The target was a DUF427 domain-containing protein.

Target sequence: MPKAIWNGAVLAESDKCEIVENNYYFPPDAIKREFFKDSSTHTTCGWKGVASYYSVEVDGQVNKDAAWYYPTPKDAAKNIAGYIAFWKGVKVEA

Starting nanobody, numbered sequentially along the chain: QVQLQESGGGLVQAGGSLRLSCAASGNISSIYNMGWYRQAPGKERELVAGIANDGQTFYADSVKGRFTISRDNAKNTVYLQMNSLKPEDTAVYYCAVERRVIPGGPETEVYWGQGTQVTVSS

Predicted complex (target, then binder):
Amino acid sequence: MPKAIWNGAVLAESDKCEIVENNYYFPPDAIKREFFKDSSTHTTCGWKGVASYYSVEVDGQVNKDAAWYYPTPKDAAKNIAGYIAFWKGVKVEA
Amino acid sequence: QVQLQESGGGLVQAGGSLRLSCAASGNISSIYNMGWYRQAPGKERELVAGIANDGQTFYADSVKGRFTISRDNAKNTVYLQMNSLKPEDTAVYYCAVERRVIPGGPETEVYWGQGTQVTVSS
């Protein structure tokens, strides 16, 4: 079962991930929200649209913008609307 | 940094076929996604078909079953085979390639071709 792990914590775990461009996209109900903080960062992917971000906080350590999601994706990414992917040293174990 | 050379557009009768090609050159080592967009007069540019490095494809609903995207990684070239063309497919078609801004992240930088006109007469 895919897991996202950072700084010793399991941030998300699900067998219902979508895999897009070699990124595991976790369902929104699969994340442990106590580790996630809202972010005002937005970036654009031409294919998928505008990404929103969360920062991740574990044991007082902050990994800024370590997770992204598409709340209103373009048609090419509609299957991952609201799903969360990770980078910046967050490990995803299949 | 990336130069794109499109070819294959033109005038065709409804029901006909065209094959577009686009060759990428320059700083191509980290191109991630390649694709085709189109823009008809008075409309927004829309993604028509895309293909990723891993071969995953996307097609707009309006072209599914009629258009096929492929890429030749040795030539850094993407192709769009357009069959059963309709007057509604009339547009300028733009080759586009995407590079990741930061490795592992979602943000991309998009490079555009000059566009090639496709006109489908009824």

All structures and effects on binding described here were computed predictions, and none was measured.

## Step 1: Y32R+G105V

Introduced into the starting design, Y32R+G105V produced a large loss in predicted binding. Y32 in CDR1 had rested against target E21, while G105 in CDR3 had grazed target W68 and W87. The variant could not be placed reliably on the target, and neither mutation could be blamed alone. The starting design remained the running best.

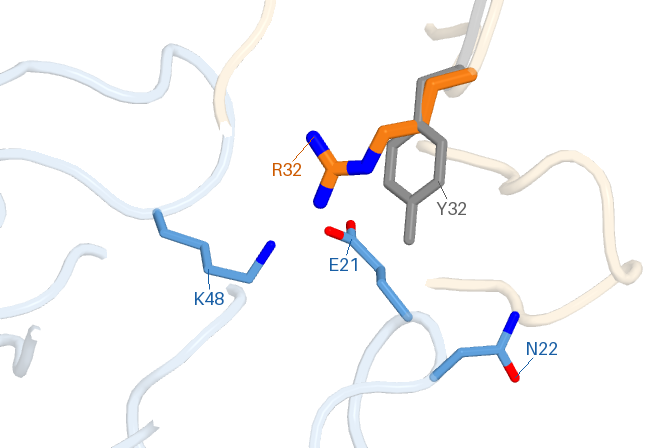
Y32R is laid onto the earlier pose near target E21, N22 and K48, with the old side chain gray, the new one orange and target residues blue. In every panel, a dashed line is a polar contact in that particular model; the text follows the consensus of the predictions, so the two can differ.

## Step 2: D54P

Following D54P, the modelled complex was more stable, and the variant became the running best. In CDR2, D54 had lightly touched target E21 and N22, whereas proline brushed only N22. Binder Q56 gained a hydrogen bond to the target's E21 backbone, and binder D61 a salt bridge to target K78. Packing was lost between binder N33 and target W47, and between binder F58 and target D75 and A76. Removing a negative charge beside E21 may have relieved repulsion.

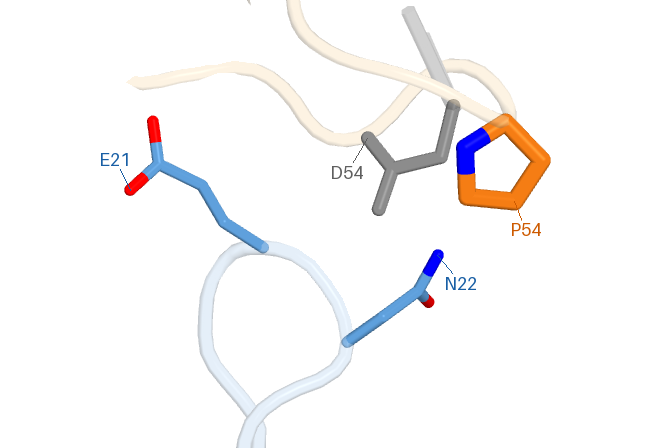
D54P is shown beside target E21 and N22.

## Step 3: E98D+E107D

For the E98D+E107D variant, predicted affinity declined sharply, and the pair was discarded. In CDR3, E98 had hydrogen-bonded to the backbone of target G46 and W47, and E107 had lain against target T43. Both mutations kept the charge but shortened the side chain, suggesting that reach mattered, although no dependable pose emerged to show where.

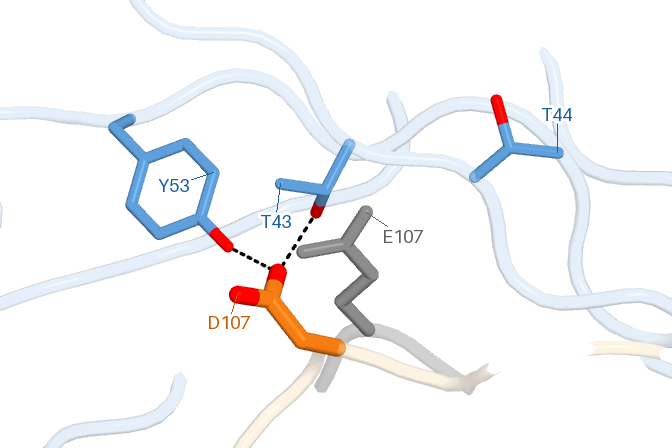
E107D is shown with target T43, T44 and Y53.

## Step 4: Y32N

Introduced into the running best, Y32N produced a gain in predicted binding and was carried forward. Asparagine kept a hydrogen bond to target E21 without the tyrosine's packing. Binder R100 formed a salt bridge with E21 and binder F58 returned to target A76, while binder N33 lost its bond to E21 and binder L47 left target W47. A compact polar side chain may have suited the charged glutamate better than an aromatic ring.

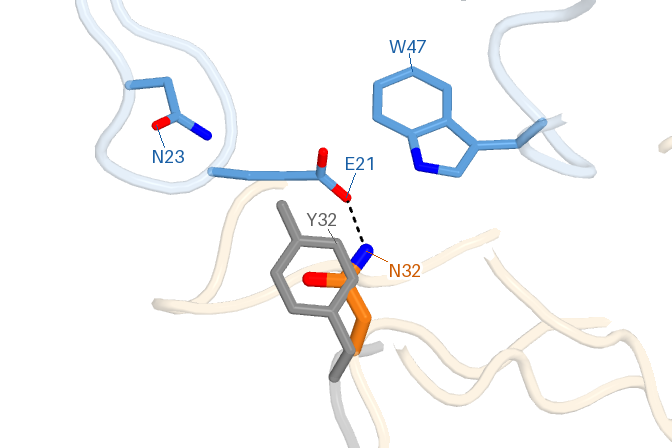
Y32N is shown with target E21, N23 and W47.

## Step 5: I102R

Following I102R, the modelled complex was about equally stable, and the mutation was not retained. Arginine lay against target W87, as isoleucine had in this CDR3 position, plausibly because its long side chain can also cover an aromatic face. The salt bridge from binder R100 to target E21 disappeared at no evident net cost.

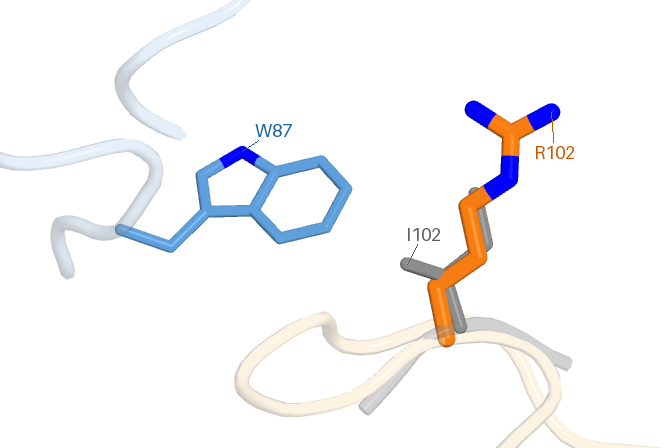
I102R is shown beside target W87.

## Step 6: E98D

For the E98D variant, computed affinity declined, so glutamate stayed. Aspartate still hydrogen-bonded to the backbone of target G46 and W47 but no longer packed against G46. The extra methylene of glutamate apparently allowed close contact and hydrogen bonding together.

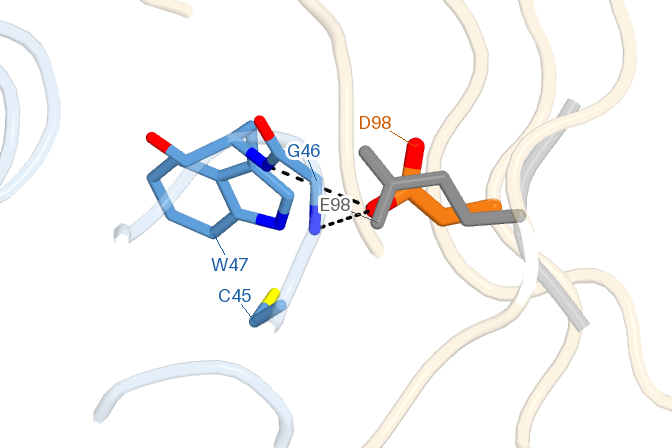
E98D is shown with target C45, G46 and W47.

## Step 7: P54L

Introduced into the running best, P54L produced no net change in predicted binding, and proline was kept. By then P54 sat against target N22, which leucine only grazed. Hydrogen bonds appeared from binder N33 to target E21 and from binder Y37 to the backbone of target G46 and W47. In exchange, binder A52 and R100 lost contacts with E21, and binder F58 left target A76. The tie suggested that step 2 owed more to removing aspartate than to proline's rigidity.

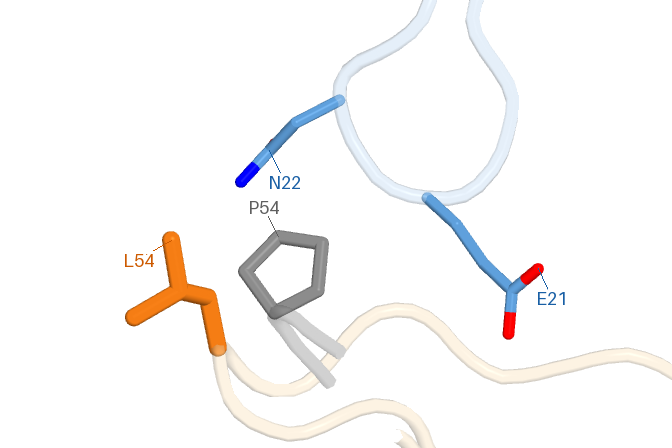
P54L is shown near target E21 and N22.

## Step 8: A52T

Following A52T, the complex was predicted to be about as stable as before, and the running best stood. Threonine, like alanine, nestled against target E21, so this CDR2 site seemed to have room for a slightly larger residue. Binder N33 gained a hydrogen bond to E21 as binder R100 lost its salt bridge, possibly an even trade.

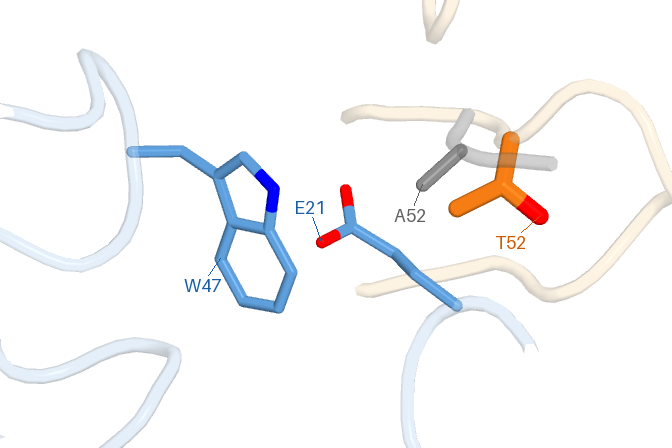
A52T is shown with target E21 and W47.

## Step 9: N53Y

For the N53Y variant, predicted affinity held steady, and the mutation was set aside. Binder N53 had scarcely reached target E21. The tyrosine made a main-chain hydrogen bond with the backbone of E21 and leaned on target N22. The contacts did not explain why this closer engagement brought no benefit.

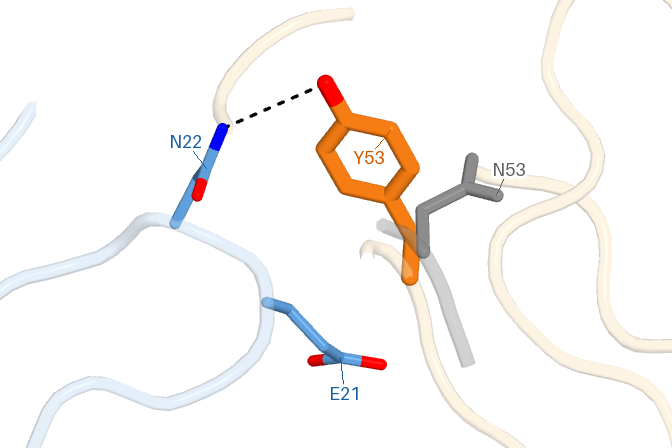
Binder mutation N53Y is shown beside target E21 and N22.

## Step 10: I102V+P106I

Introduced into the running best, I102V+P106I produced a large loss in predicted binding and was rejected. Valine preserved the contact with target W87. Isoleucine at 106 kept proline's packing against target Y53 and W68, reached W87 and hydrogen-bonded through its backbone to target Y70. The backbones of binder G104 and G105 bonded to target N23 and K48, respectively, although binder R100 lost its salt bridge. These mostly added contacts did not account for the loss. Proline may have held CDR3 in shape, but the mutations were not separated.

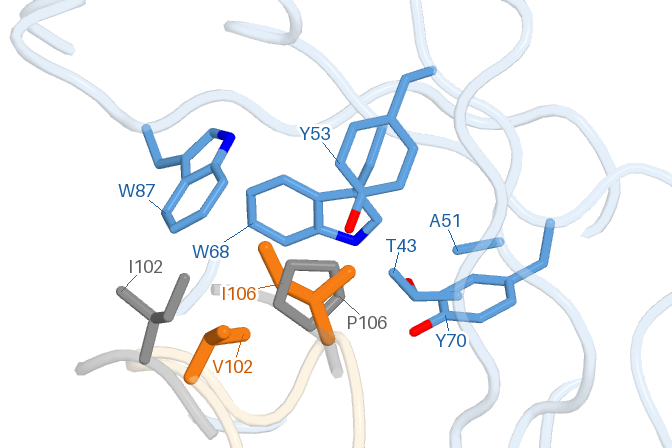
I102V+P106I is shown with target Y53, W68, Y70 and W87.

## Step 11: I102H+E107P

Following I102H+E107P, the modelled complex was much less stable, and neither mutation was kept. Histidine still lay on target W87, but proline gave up the packing of E107 against target T43 for glancing contacts. Binder E98 lost its packing against target G46 and its bond to the backbone of target W47, contacts that binder Y37 took up. Proline restricts the backbone and may have distorted CDR3, though histidine could also have contributed.

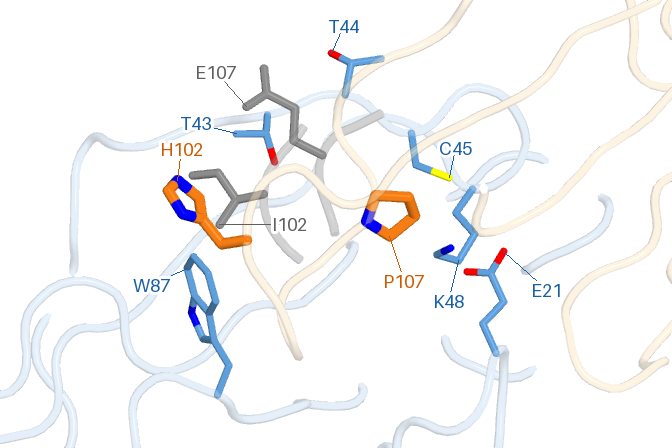
I102H+E107P is shown with target E21, T43, T44, C45, K48 and W87.

## Step 12: N32T+G105Q

For the N32T+G105Q variant, predicted affinity fell steeply, leaving the running best unchanged. Threonine maintained the hydrogen bond to target E21. Glutamine settled against target W87, which glycine had only skimmed, and binder I102 lost its hold on that ring. Competition for W87 was one possible cause, but the paired mutations left this uncertain.

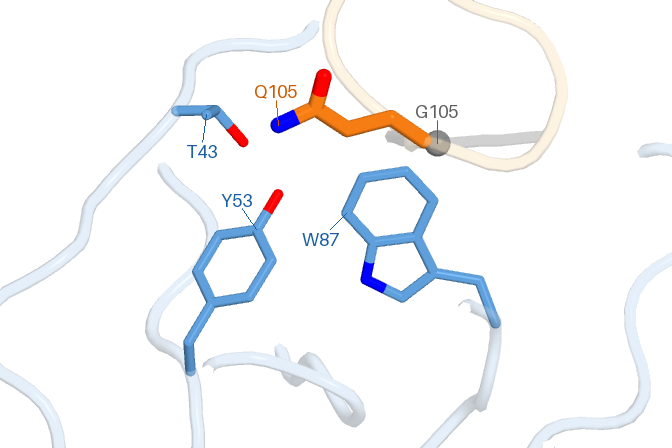
G105Q is shown with target T43, Y53 and W87.

## Step 13: G105D

Introduced alone into the running best, G105D produced a large loss in computed binding and was dropped. Aspartate hydrogen-bonded to target Y53 and packed against target W87, so the contacts themselves offered no explanation. The loop may have needed a backbone conformation that glycine adopts more readily than other residues.

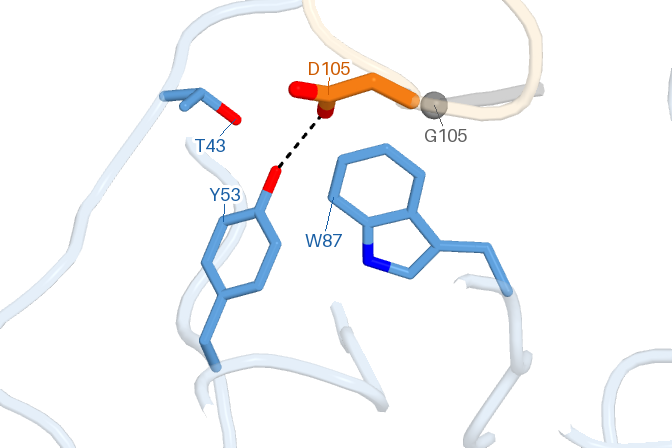
G105D is shown near target T43, Y53 and W87.

## Step 14: P106R

Following P106R, the complex was predicted to be far less stable, and proline stayed. Its ring had rested against target Y53 and W68, whereas the arginine variant had no trustworthy pose. A compact, rigid, nonpolar residue probably suited this aromatic surface, a reading also consistent with step 10.

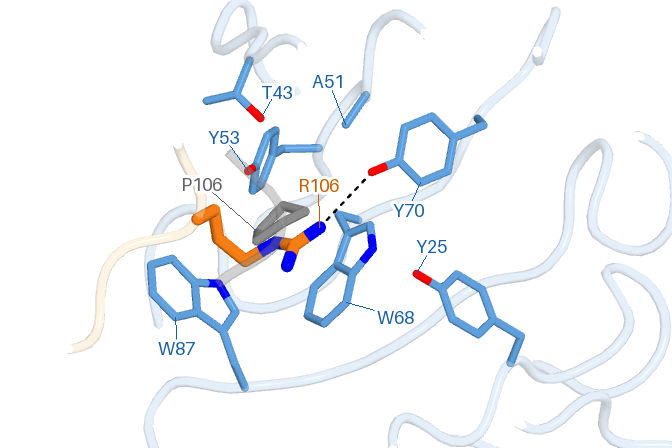
P106R is shown among target residues including Y53, W68, Y70 and W87.

## Step 15: E98F

For the E98F variant, expected affinity declined greatly, and the mutation was rejected. No reliable binding geometry was obtained. A phenyl ring cannot replace the hydrogen bonds that glutamate made to the backbone of target G46 and W47, and its bulk may have been hard to accommodate.

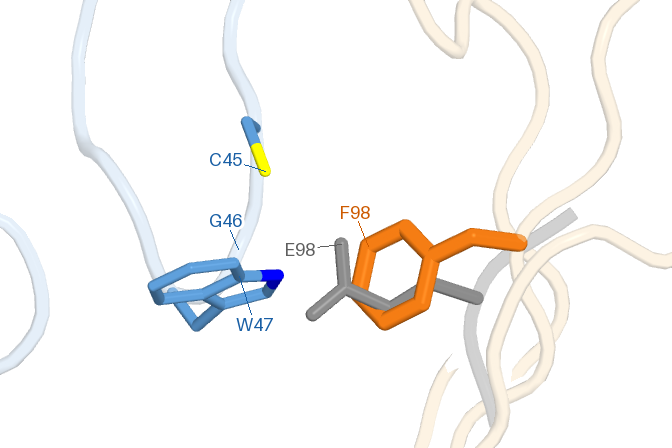
E98F is shown beside target C45, G46 and W47.

## Step 16: E107S

Introduced into the running best, E107S produced a large loss in predicted binding and was not adopted. Serine still touched target T43. Elsewhere, binder F58 left target A76 and binder R100 lost its bridge to target E21, while binder N33 and L47 regained contacts with target E21 and W47, respectively. Similar losses had been harmless in step 7, so the contacts explained little. Glutamate's length, perhaps together with its charge, seemed to matter.

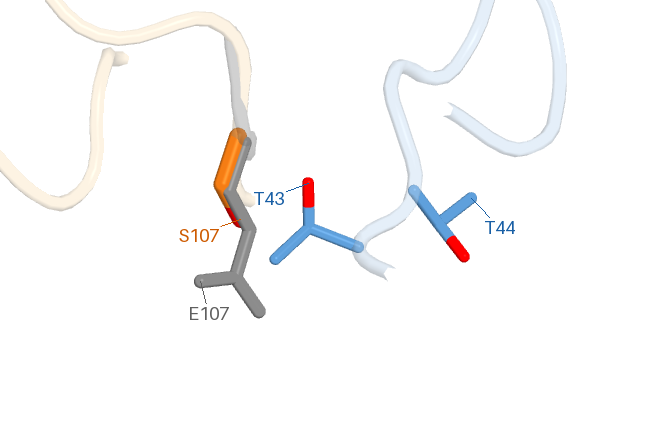
E107S is shown with target T43 and T44.

## Step 17: E98N

Following E98N, the modelled complex was much less stable, and glutamate was again retained. The variant's position on the target could not be established. Asparagine is close to aspartate in size but neutral, and its heavier penalty suggested that the backbone of target G46 and W47 favored a charged hydrogen-bond acceptor.

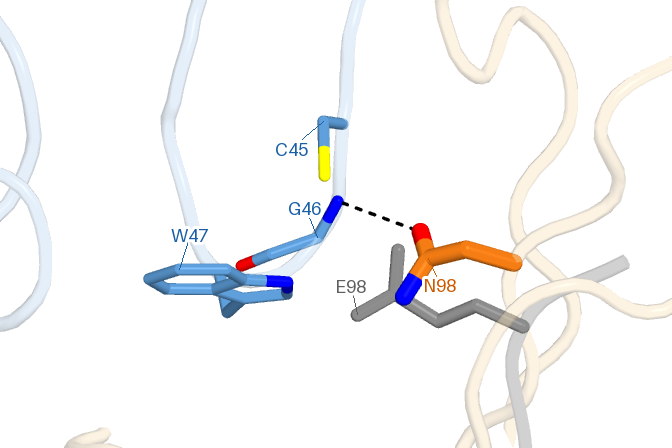
E98N is shown near target C45, G46 and W47.

## Step 18: S30G+N33V

For the S30G+N33V variant, predicted affinity improved, and both CDR1 mutations entered the running best. Position 30 made no lasting target contact before or after. N33 had only brushed target E21 and W47, whereas valine packed against W47. A nonpolar contact with the indole ring was a plausible source of the gain, although an effect of glycine on loop shape could not be excluded.

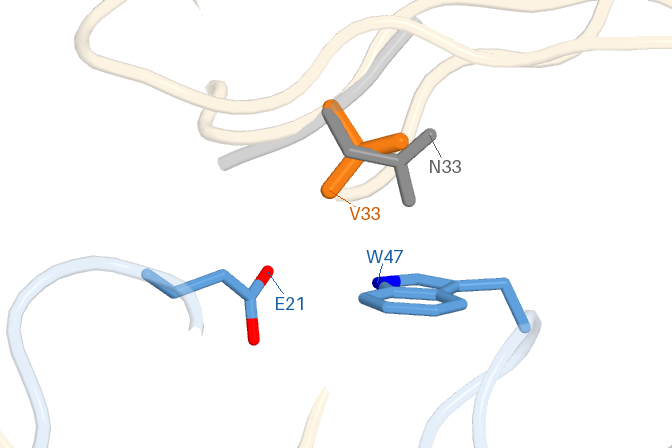
N33V is shown with target E21 and W47.

## Step 19: G105V

Introduced into the running best, G105V produced a large loss in predicted binding and was discarded. Glycine had lightly touched target W68 and W87. Valine pressed against W87, and binder I102 lost that contact, as in step 12. Since aspartate had also fared badly without displacing I102, a need for glycine's small size or backbone freedom was the likelier common cause.

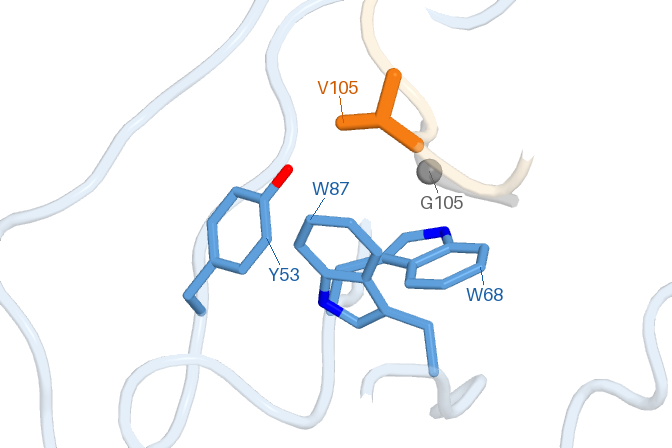
G105V is shown with target Y53, W68 and W87.

## The final design and what the target favored

The best design overall carried S30G+Y32N+N33V+D54P. It was predicted to bind far better than the starting nanobody, and its interface was modelled with confidence.

Final sequence: QVQLQESGGGLVQAGGSLRLSCAASGNISGINVMGWYRQAPGKERELVAGIANPGQTFYADSVKGRFTISRDNAKNTVYLQMNSLKPEDTAVYYCAVERRVIPGGPETEVYWGQGTQVTVSS

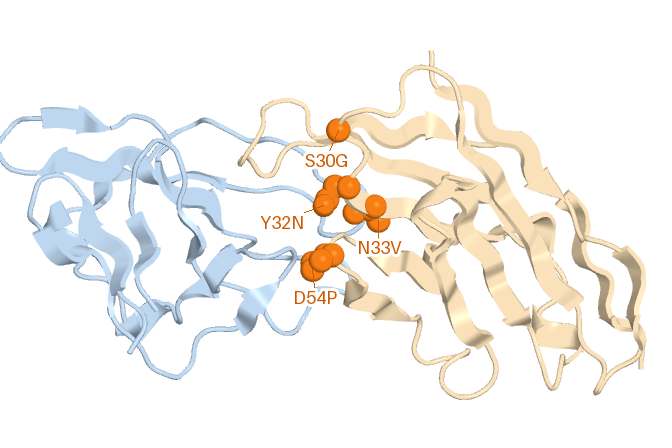
The whole final complex is shown with the target pale blue, the binder pale orange and the side chains that differ from the start as orange spheres.

The predictions favored preserving CDR3. Binder position 98 needed glutamate's reach and charge against the backbone of target G46 and W47. Glycine was preferred at 105, proline at 106 against target Y53 and W68, and glutamate at 107 beside target T43. Position 102 covered target W87 with either isoleucine or arginine. Binder T108, never mutated, engaged target T44, C45 and G46.

The predicted gains came from CDR1 and CDR2. They favored a small hydrogen-bonding residue at 32 facing target E21, an uncharged residue at 54 beside target N22, and valine at 33 against target W47, tested only with glycine at 30. Positions 52 and 53 tolerated the larger residues tried. Further support came from binder Q56 at target V20 and E21, binder F58 on target W47 and A76, and the salt bridge from binder D61 to target K78.

The predictions argued against aspartate at binder position 54, shortening or neutralizing E98 and E107, and replacing G105 or P106, even when the replacement added contacts.